The site to be bound on the periplasmic divalent cation tolerance protein mixes acidic side chains with aromatic and aliphatic ones, many of them on loops. An antibody that covers such a surface displaces water from charged and nonpolar groups alike, which is costly for the first and favorable for the second.

Target sequence: MPAEQYMVYCTCPDETVAREVAGNLVERRLAACVNIVPGLTSVFFWEGEAQAEPEVLLLIKTSASAYPALEQAILELHPYELPEIVGVPLEKGLPGFLHWIHMETRGEAQDDDTEEDASDPHTR

Starting antibody Fv: VH: QVQLVQSGAEVKKPGASVKVSCKASGYGVGYAIINWVRQAPGQGLEWMGEIKLINGKTYYDEKFQGRVTMTRDTSISTAYMELSRLRSDDTAVYYCARLGPPFEGSLAYWGQGTTVTVSS VL: DIQMTQSPSFLSASVGDRVTITCRASQSISDYLAWYQQKPEKAPKRLIYKASRLASGVPSRFSGSGSGTEFTLTISSLQPEDFATYYCQQYYSKPLTFGQGTKLEIK

Folding the sequences together gives this model.
């Protein structure tokens, strides 16, 4: 069965970009919580040489349903052409916390009229 | 190979518009961020704005707000820059440029330039 | 907007010379600074990014240093093909801005 919640890893060039991305995702309810972790060093091979760059890591708690919009939001804000955005399914977690992630990430498009059961069962 | 190929030279009258194309190719072209930079004769480089090919999102320098429109056609990996209400001081070479590696923000790849001449 | 100021505006030098070009930002740009070389009738070519990283295919006689507001491009031993105009450019924040250029001429 596909996972309902994900931990999404995203790297940013610095803390300013990291704060902008994290704030936007939470405000738009695309992430329930984002940890901003400084002190990352990214090591990679590019154009014939090993590179080492200081970066900032985002640990993003989100749902499967929010992930497509989350990815697009990062692509709009991130300065890189191909930002690192990788998800890991949350197989186990405190049930109340996993439920909170689900409840907080219903997406902007769903906030206006979350299922007609919120107001009228006869809307079909 | 990353490559940017621009449309040919244009001669325009004041008040007209010009639309310059930039066909991108190479690694990750669907994710390309295309920047537009111009250079008036004998002058330095002037950044105009950018467009992300993945979603069409744009950012324009305030100097060009209201006169510039950047668009893209993803089916042919092409970005466009249109500058309206042309003046003689819009005479310049217009370059498109693409960011470098997937996680770098500087302008690594440049088109050959498109000369736009605005004269009566 | 972040203003970039280069000095000198032009420089005359001989083959074999060590040349230094300076770029100053009106506010801190961390190390988000690139250097470009442009020859007449040609597009700019990136030499340095992130203040000190050498771009692919660029000779090691080119080097960059600095952070914050003050940056330098150094050519350790000038070659005939190095006579060109050089631009610095910040990419810390939009709008991206260039220095006014430094024309390097043969003595």
């Amino acid at each position: 069965m596909p996972a309902e919640q994900y931990m999404v890893y995203c790297t940013c060039p610095d803390e300013t970009v990291a704060r902008e991305v994290a704030g936007n995702l939470v405000e738009r309810r695309l992430a329930a919580c984002v940890n901003i972790v400084p002190g990352l060093t990214s090591v990679f091979f590019w154009e014939g040489e090993a590179q080492a760059e200081p970066e900032v890591l985002l640990l993003i708690k989100t749902s499967a349903s929010a992930y497509p919009a989350l990815e697009q939001a990062i692509l709009e804000l991130h300065p890189y052409e191909l930002p690192e955005i990788v998800g890991v399914p949350l197989e186990k977690g405190l049930p109340g916390f996993l439920h909170w992630i689900h409840m907080e990430t219903r997406g902007e498009a769903q906030d206006d009229d979350t299922e007609e059961d919120a107001s009228d069962p006869h809307t079909r | 190979q990353v490559q940017l190929v621009q449309s040919g030279a244009e001669v325009k009258k004041p008040g007209a518009s010009v639309k310059v194309s930039c066909k991108a190719s190479g690694y990750g072209v669907g994710y390309a961020i295309i920047n537009w930079v111009r250079q008036a004769p004998g002058q330095g480089l002037e950044w105009m704005g950018e467009i992300k090919l993945i979603n069409g999102k744009t950012y324009y320098d305030e100097k060009f707000q209201g006169r510039v429109t950047m668009t893209r056609d993803t089916s042919i990996s092409t970005a466009y820059m249109e500058l309206s209400r042309l003046r003689s001081d819009d005479t310049a070479v217009y370059y498109c440029a693409r960011l470098g590696p997937p996680f770098e923000g500087s302008l690594a790849y440049w088109g050959q330039g498109t000369t736009v001449t605005v004269s009566s | 907007d972040i203003q970039m100021t280069q000095s000198p505006s032009f420089l005359s030098a001989s083959v074999g010379d060590r040349v230094t070009i300076t770029c100053r930002a009106s506010q801190s740009i961390s190390d988000y600074l690139a250097w470009y070389q442009q020859k007449p009738e040609k597009a700019p070519k990136r030499l340095i990014y992130k203040a000190s990283r050498l771009a692919s295919g660029v000779p090691s006689r080119f080097s960059g240093s600095g952070s914050g507001t003050e940056f330098t491009l150094t050519i350790s031993s000038l070659q005939p093909e190095d006579f060109a105009t050089y631009y610095c450019q910040q990419y810390y924040s939009k709008p991206l801005t260039f220095g006014q250029g430094t024309k390097l001429e043969i003595k």

All structures and binding changes described here come from computational prediction rather than laboratory measurement. Antibody residues are marked HC (heavy chain) or LC (light chain), and numbering runs sequentially along each chain. Each mutant is built on and compared with the baseline, the best design up to that point.

## Mutant 1: HC G105I

The predicted grip of the HC G105I mutant on the target tightens. Glycine at this CDR-H3 position has no consistent contact, whereas isoleucine rests against target P79 and Y80. Covering these rings probably outweighs the loss of a hydrogen bond from LC Y32 to the backbone of target P13. The edit joins the baseline.

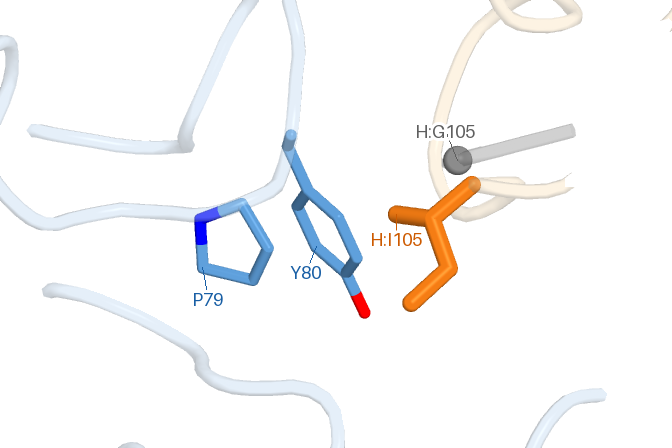
HC G105I beside target P79 and Y80, with the old side chain in gray, the new one in orange and target residues in blue. These views use one predicted model apiece and draw its polar contacts as dashes; some don't hold up in repeat predictions, and the text doesn't count them.

## Mutant 2: HC I54W/P101L

On this prediction, HC I54W/P101L would make binding weaker. In CDR-H2, isoleucine only grazes target L75, while tryptophan lies against both Q72 and L75. In CDR-H3, leucine keeps proline's contact with target W46, adds a backbone hydrogen bond to it and reaches target E81. Further contacts form elsewhere, but HC K52 loses its hydrogen bond to the backbone of target H78, which may offset these gains. Neither edit is kept.

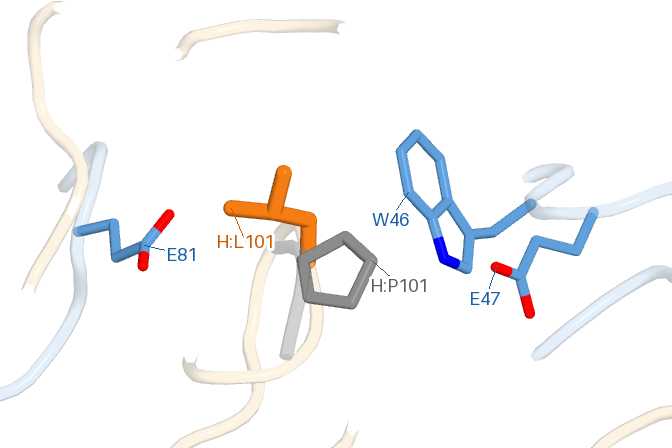
HC P101L with target W46, E47 and E81.

## Mutant 3: LC S56E

Versus the baseline, LC S56E is predicted to bind equally well. The CDR-L2 serine just reaches target E47. Glutamate makes fuller contact but brings like charges together, so packing and repulsion may cancel. Serine stays.

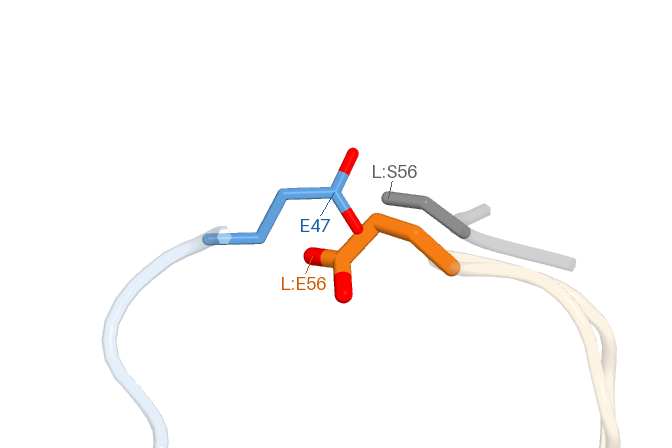
LC S56E next to target E47.

## Mutant 4: HC P102I

The modelled interaction made by the HC P102I mutant keeps the strength of the baseline. This CDR-H3 proline sits against target W46, and isoleucine extends the contact to target F44. The wider packing brings no evident gain on its own, and the baseline is unchanged.

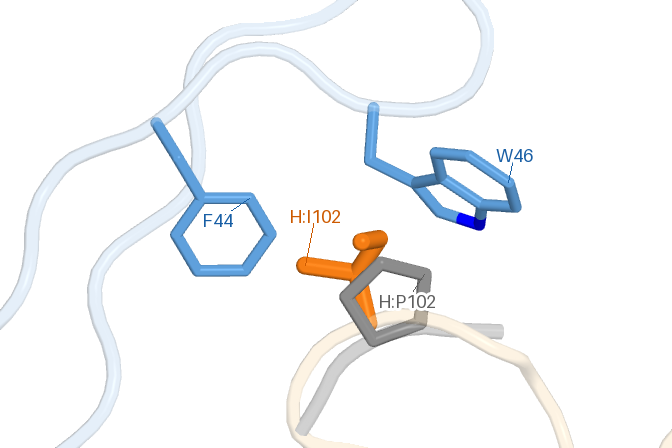
HC P102I with target F44 and W46.

## Mutant 5: HC R98S/P102G

The computed grip of the HC R98S/P102G mutant loosens. At the base of CDR-H3, arginine lies along target E81 and forms a salt bridge with it, while serine hardly reaches it. Glycine gives up proline's contact with target W46, and HC Y27 loses its contact there too. A new backbone hydrogen bond from HC L99 to target E81 apparently cannot replace the lost charge pairing and packing, although each edit's share is unknown. Both are dropped.

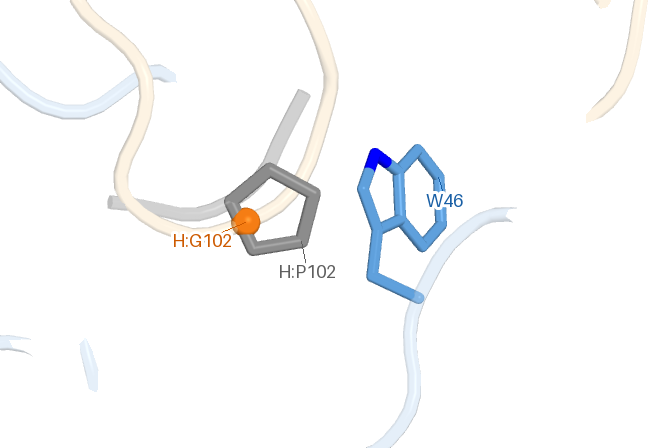
HC P102G near target W46.

## Mutant 6: HC P101Y/P102F

On this prediction, HC P101Y/P102F would leave binding no different. Both CDR-H3 prolines contact target W46. Tyrosine maintains that contact, while phenylalanine meets target L82 instead. The larger rings seem to exchange one nonpolar contact for another, and the prolines remain.

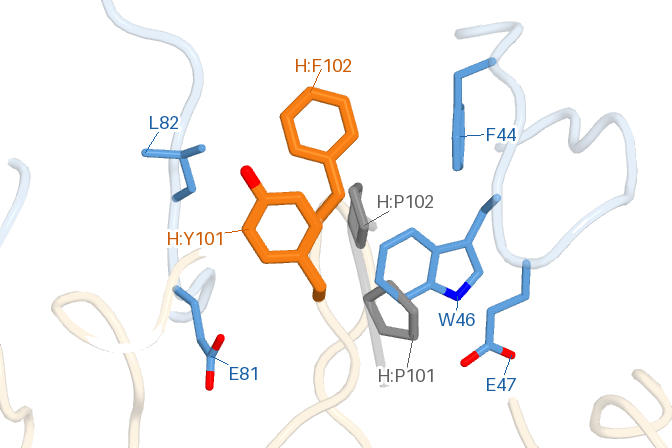
HC P101Y/P102F among target F44, W46, E47, E81 and L82.

## Mutant 7: HC K52T/P101Y

Versus the baseline, HC K52T/P101Y is expected to bind worse. The CDR-H2 lysine donates hydrogen bonds to the backbone of target L75, E76 and H78 at the end of a helix, and the short threonine loses them all. Tyrosine retains contact with target W46, adds a backbone hydrogen bond to it and reaches target L82. Since HC P101Y is tolerated in mutant 6, losing the lysine is the likelier cause. The pair is set aside.

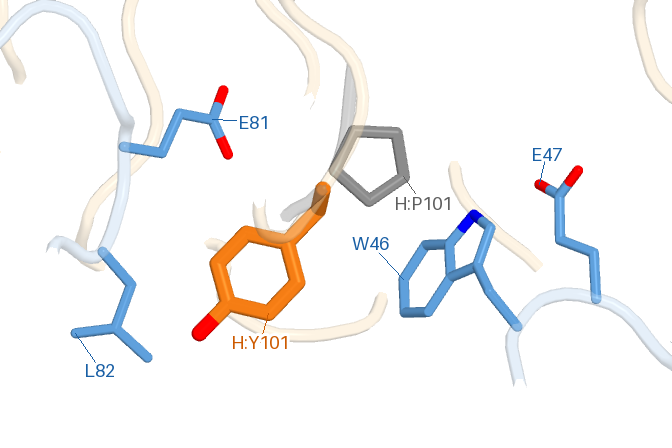
HC P101Y with target W46, E47, E81 and L82.

## Mutant 8: HC P102I/F103R

The predicted interaction made by the HC P102I/F103R mutant gains greatly in strength over the baseline. HC F103, in CDR-H3, lies against target F44, E55 and Y80 but offers no countercharge. Arginine preserves that packing and adds salt bridges to target E55 and E84, while isoleucine again spans target F44 and W46.

Because HC P102I alone is neutral in mutant 4, the gain points to arginine, possibly helped by its new neighbor. Its long side chain and flat, cationic tip plausibly suit a patch that is both aromatic and acidic. Both edits are carried forward.

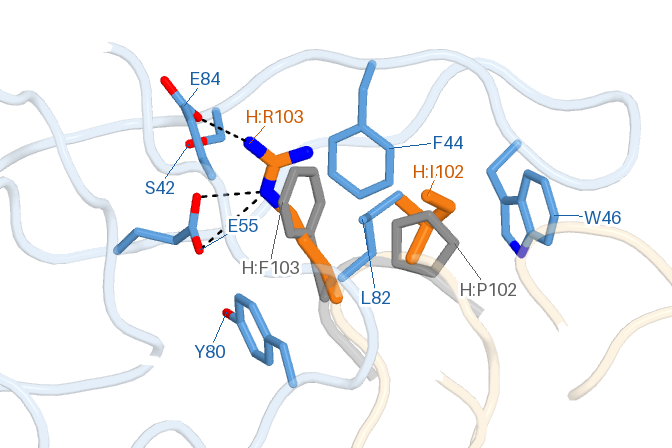
HC P102I/F103R among target F44, W46, E55, Y80 and E84.

## Mutant 9: HC G28L/E104D

The modelled grip of the HC G28L/E104D mutant tightens. In CDR-H1, leucine reaches target L82, where glycine makes no lasting contact. In CDR-H3, shortening glutamate to aspartate removes a marginal contact with target Y80. The added hydrophobic packing is the simplest explanation, though drawing a carboxylate back from an acidic surface could also help. Both edits enter the baseline.

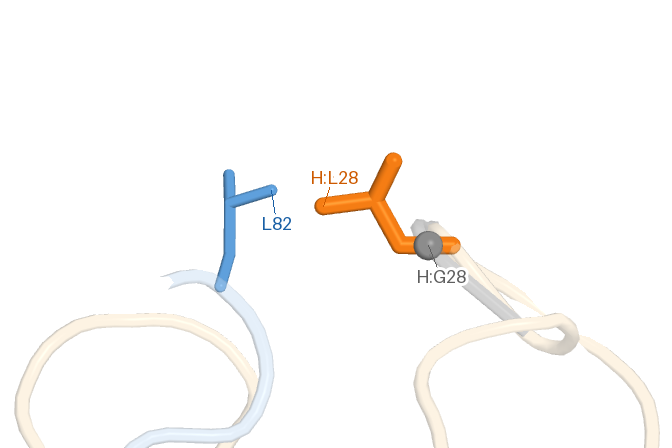
HC G28L beside target L82.

## Mutant 10: LC S56V

On this prediction, LC S56V would make no difference to binding. Valine settles against target E47, which serine only brushes. As glutamate is also neutral here, this CDR-L2 contact appears to matter little, whether charged or nonpolar. The edit is not retained.

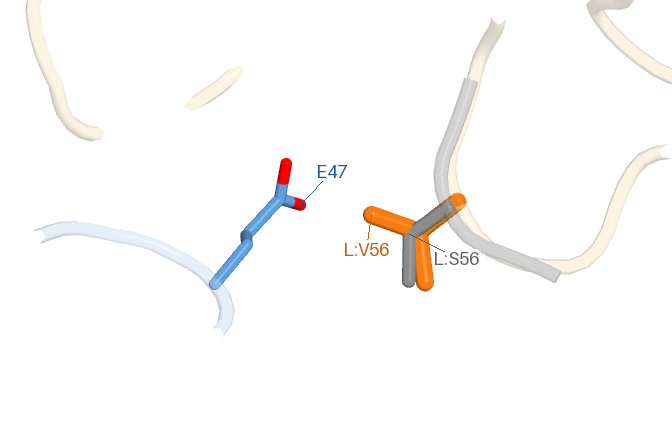
LC S56V next to target E47.

## Mutant 11: HC G100I/LC Y92R

Versus the baseline, HC G100I/LC Y92R is predicted to bind worse. The original glycine in CDR-H3 and tyrosine in CDR-L3 only skim target E81 and T16, respectively. Isoleucine now contacts target W46, and arginine forms a salt bridge with target D14 and a hydrogen bond with T16. The backbones of HC P101 and target L82 also become hydrogen bonded. These added contacts do not explain the decline, and both edits are discarded.

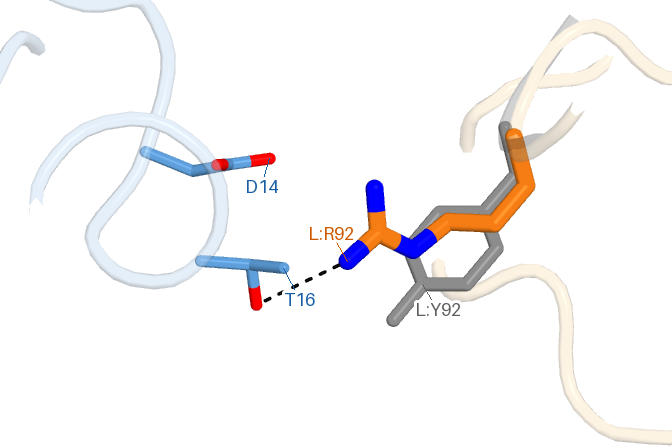
LC Y92R with target D14 and T16.

## Mutant 12: HC Y31F/LC S93R

The computed interaction made by the HC Y31F/LC S93R mutant matches the baseline in strength. Phenylalanine in CDR-H1 covers target E81 and L82 as tyrosine does, suggesting that the hydroxyl is dispensable. In CDR-L3, neither serine nor arginine engages the target consistently, so the added charge has no steady partner there. The baseline stands.

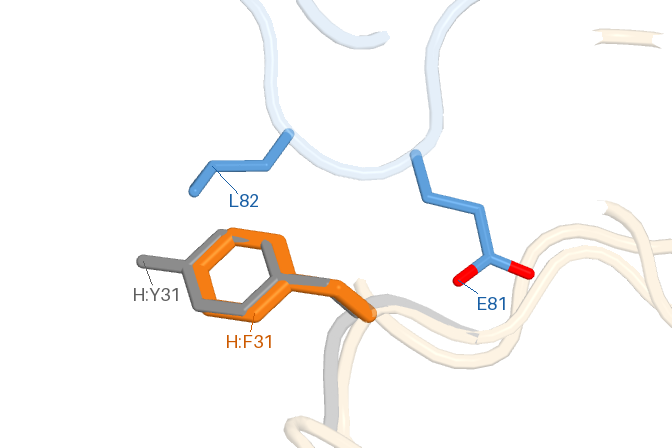
HC Y31F with target E81 and L82.

## Mutant 13: HC K52R/LC S30N

The predicted grip of the HC K52R/LC S30N mutant neither tightens nor loosens. Arginine keeps lysine's hydrogen bonds to the backbone of target L75 and H78, trades target E76 for Y80 and leans on L75. Either long, cationic donor therefore seems to serve. The CDR-L1 position has no stable contact before or after, and neither edit is adopted.

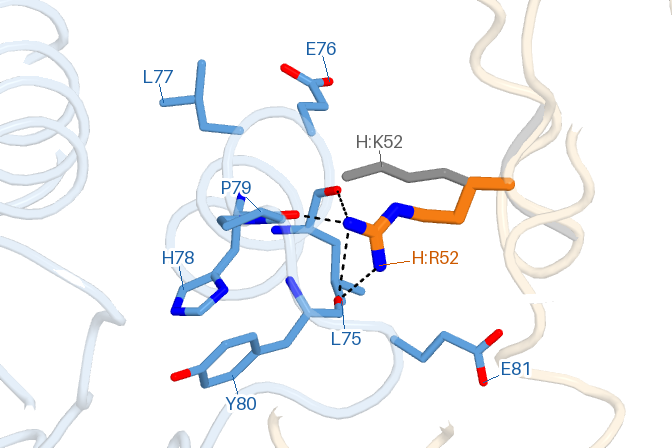
HC K52R alongside target residues L75 through E81.

## Mutant 14: HC I102F

On this prediction, HC I102F would make binding weaker. Isoleucine touches both target F44 and W46, but phenylalanine keeps only W46. CDR-H1 also loses packing: HC Y27 on target W46, HC L28 on target L82 and HC Y31 on target E81. Phenylalanine is tolerated here in mutant 6, with different neighbors, so the penalty probably reflects its fit within the present loops. Isoleucine stays.

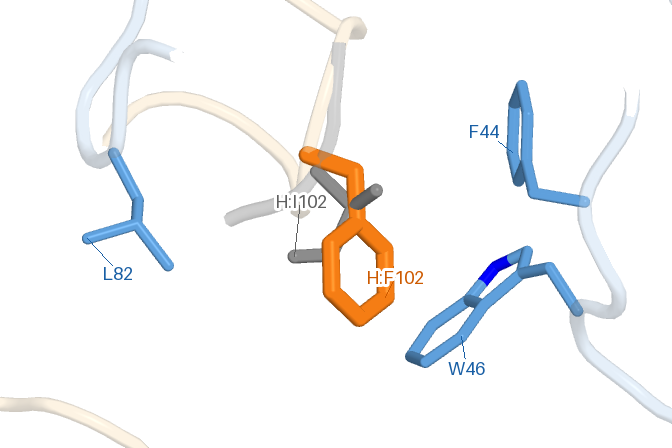
HC I102F with target F44, W46 and L82.

## Mutant 15: HC A32D/I33L

Versus the baseline, HC A32D/I33L is expected to bind far worse. In CDR-H1, leucine preserves isoleucine's packing and backbone hydrogen bond with target E81, and aspartate, like alanine, only grazes that residue. HC K52 loses its bond to the backbone of target E76, while HC L99 and R103 gain contacts. These shifts hardly explain so large a drop. Repulsion between the aspartate and target E81 is plausible, but the edits are not tested separately. Neither is kept.

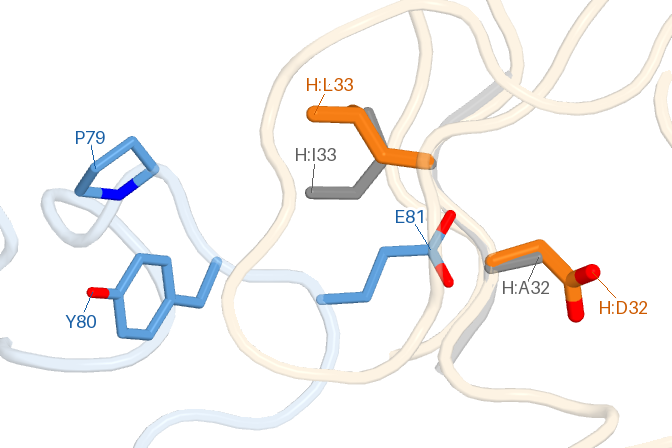
HC A32D/I33L near target P79, Y80 and E81.

## Mutant 16: HC K52F/N55R

The modelled interaction made by the HC K52F/N55R mutant loses strength against the baseline. Phenylalanine cannot donate lysine's hydrogen bonds to the backbone of target L75, E76 and H78. Nearby in CDR-H2, arginine turns asparagine's light contact with target L75 and E76 into full packing, with a salt bridge to E76 and a hydrogen bond to Q72. HC K57 also bonds to the backbone of target E76. These additions apparently fail to replace the lysine, consistent with mutant 7, and both edits are dropped.

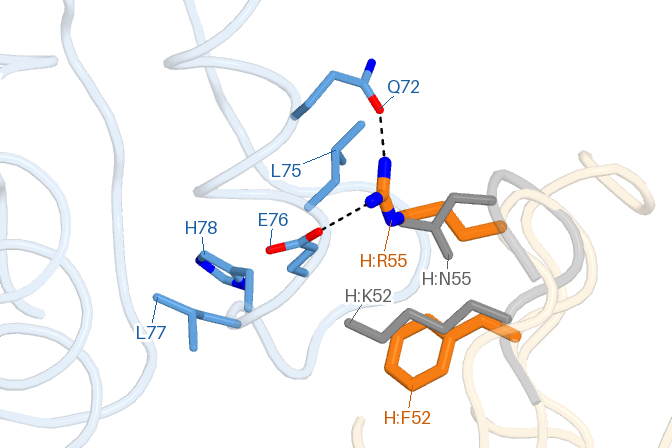
HC K52F/N55R with target Q72, L75, E76, L77 and H78.

## Final design and site preferences

The best design overall is mutant 9, which carries HC G28L/P102I/F103R/E104D/G105I and an unchanged LC. It is predicted to bind far better than the starting Fv, and its interface is modelled with confidence.

Final Fv: VH: QVQLVQSGAEVKKPGASVKVSCKASGYLVGYAIINWVRQAPGQGLEWMGEIKLINGKTYYDEKFQGRVTMTRDTSISTAYMELSRLRSDDTAVYYCARLGPIRDISLAYWGQGTTVTVSS VL: DIQMTQSPSFLSASVGDRVTITCRASQSISDYLAWYQQKPEKAPKRLIYKASRLASGVPSRFSGSGSGTEFTLTISSLQPEDFATYYCQQYYSKPLTFGQGTKLEIK

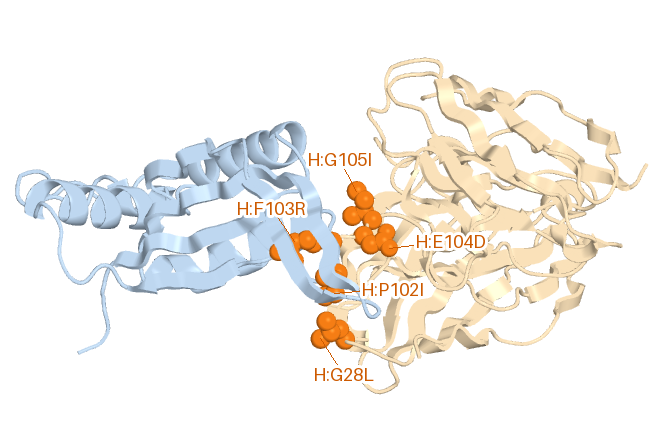
The final complex, with the target in pale blue, the antibody in pale orange and side chains that differ from the start as orange spheres.

The predictions favor an interface led by the HC, with positive side chains placed against specific partners. Arginine at HC 103 pairs with target E55 and E84 while lying against F44 and Y80, and HC R98 pairs with target E81. HC 52 calls for a long donor, lysine or arginine, to reach the target backbone around L75 and H78. Supporting contacts, not tested by edits, link LC K50 and R53 to target E53, LC Y32 to target D14 and HC Y109 to target E47.

Around these charges, the favored designs use nonpolar side chains: isoleucine at HC 105 against target P79 and Y80, isoleucine at HC 102 across target F44 and W46, and leucine at HC 28 against target L82. Either tyrosine or phenylalanine serves at HC 31.

The predictions argue against removing the donor at HC 52 or placing phenylalanine at HC 102 in the final loop. With less certainty, because the edits come in pairs, they also disfavor an acid at HC 32 near target E81, loss of HC R98 and added bulk at HC 54 or 100. Edits at LC 30, 56 and 93 show no computed benefit, and extra contacts alone are a poor guide to predicted binding, especially when they come at the expense of existing hydrogen bonds.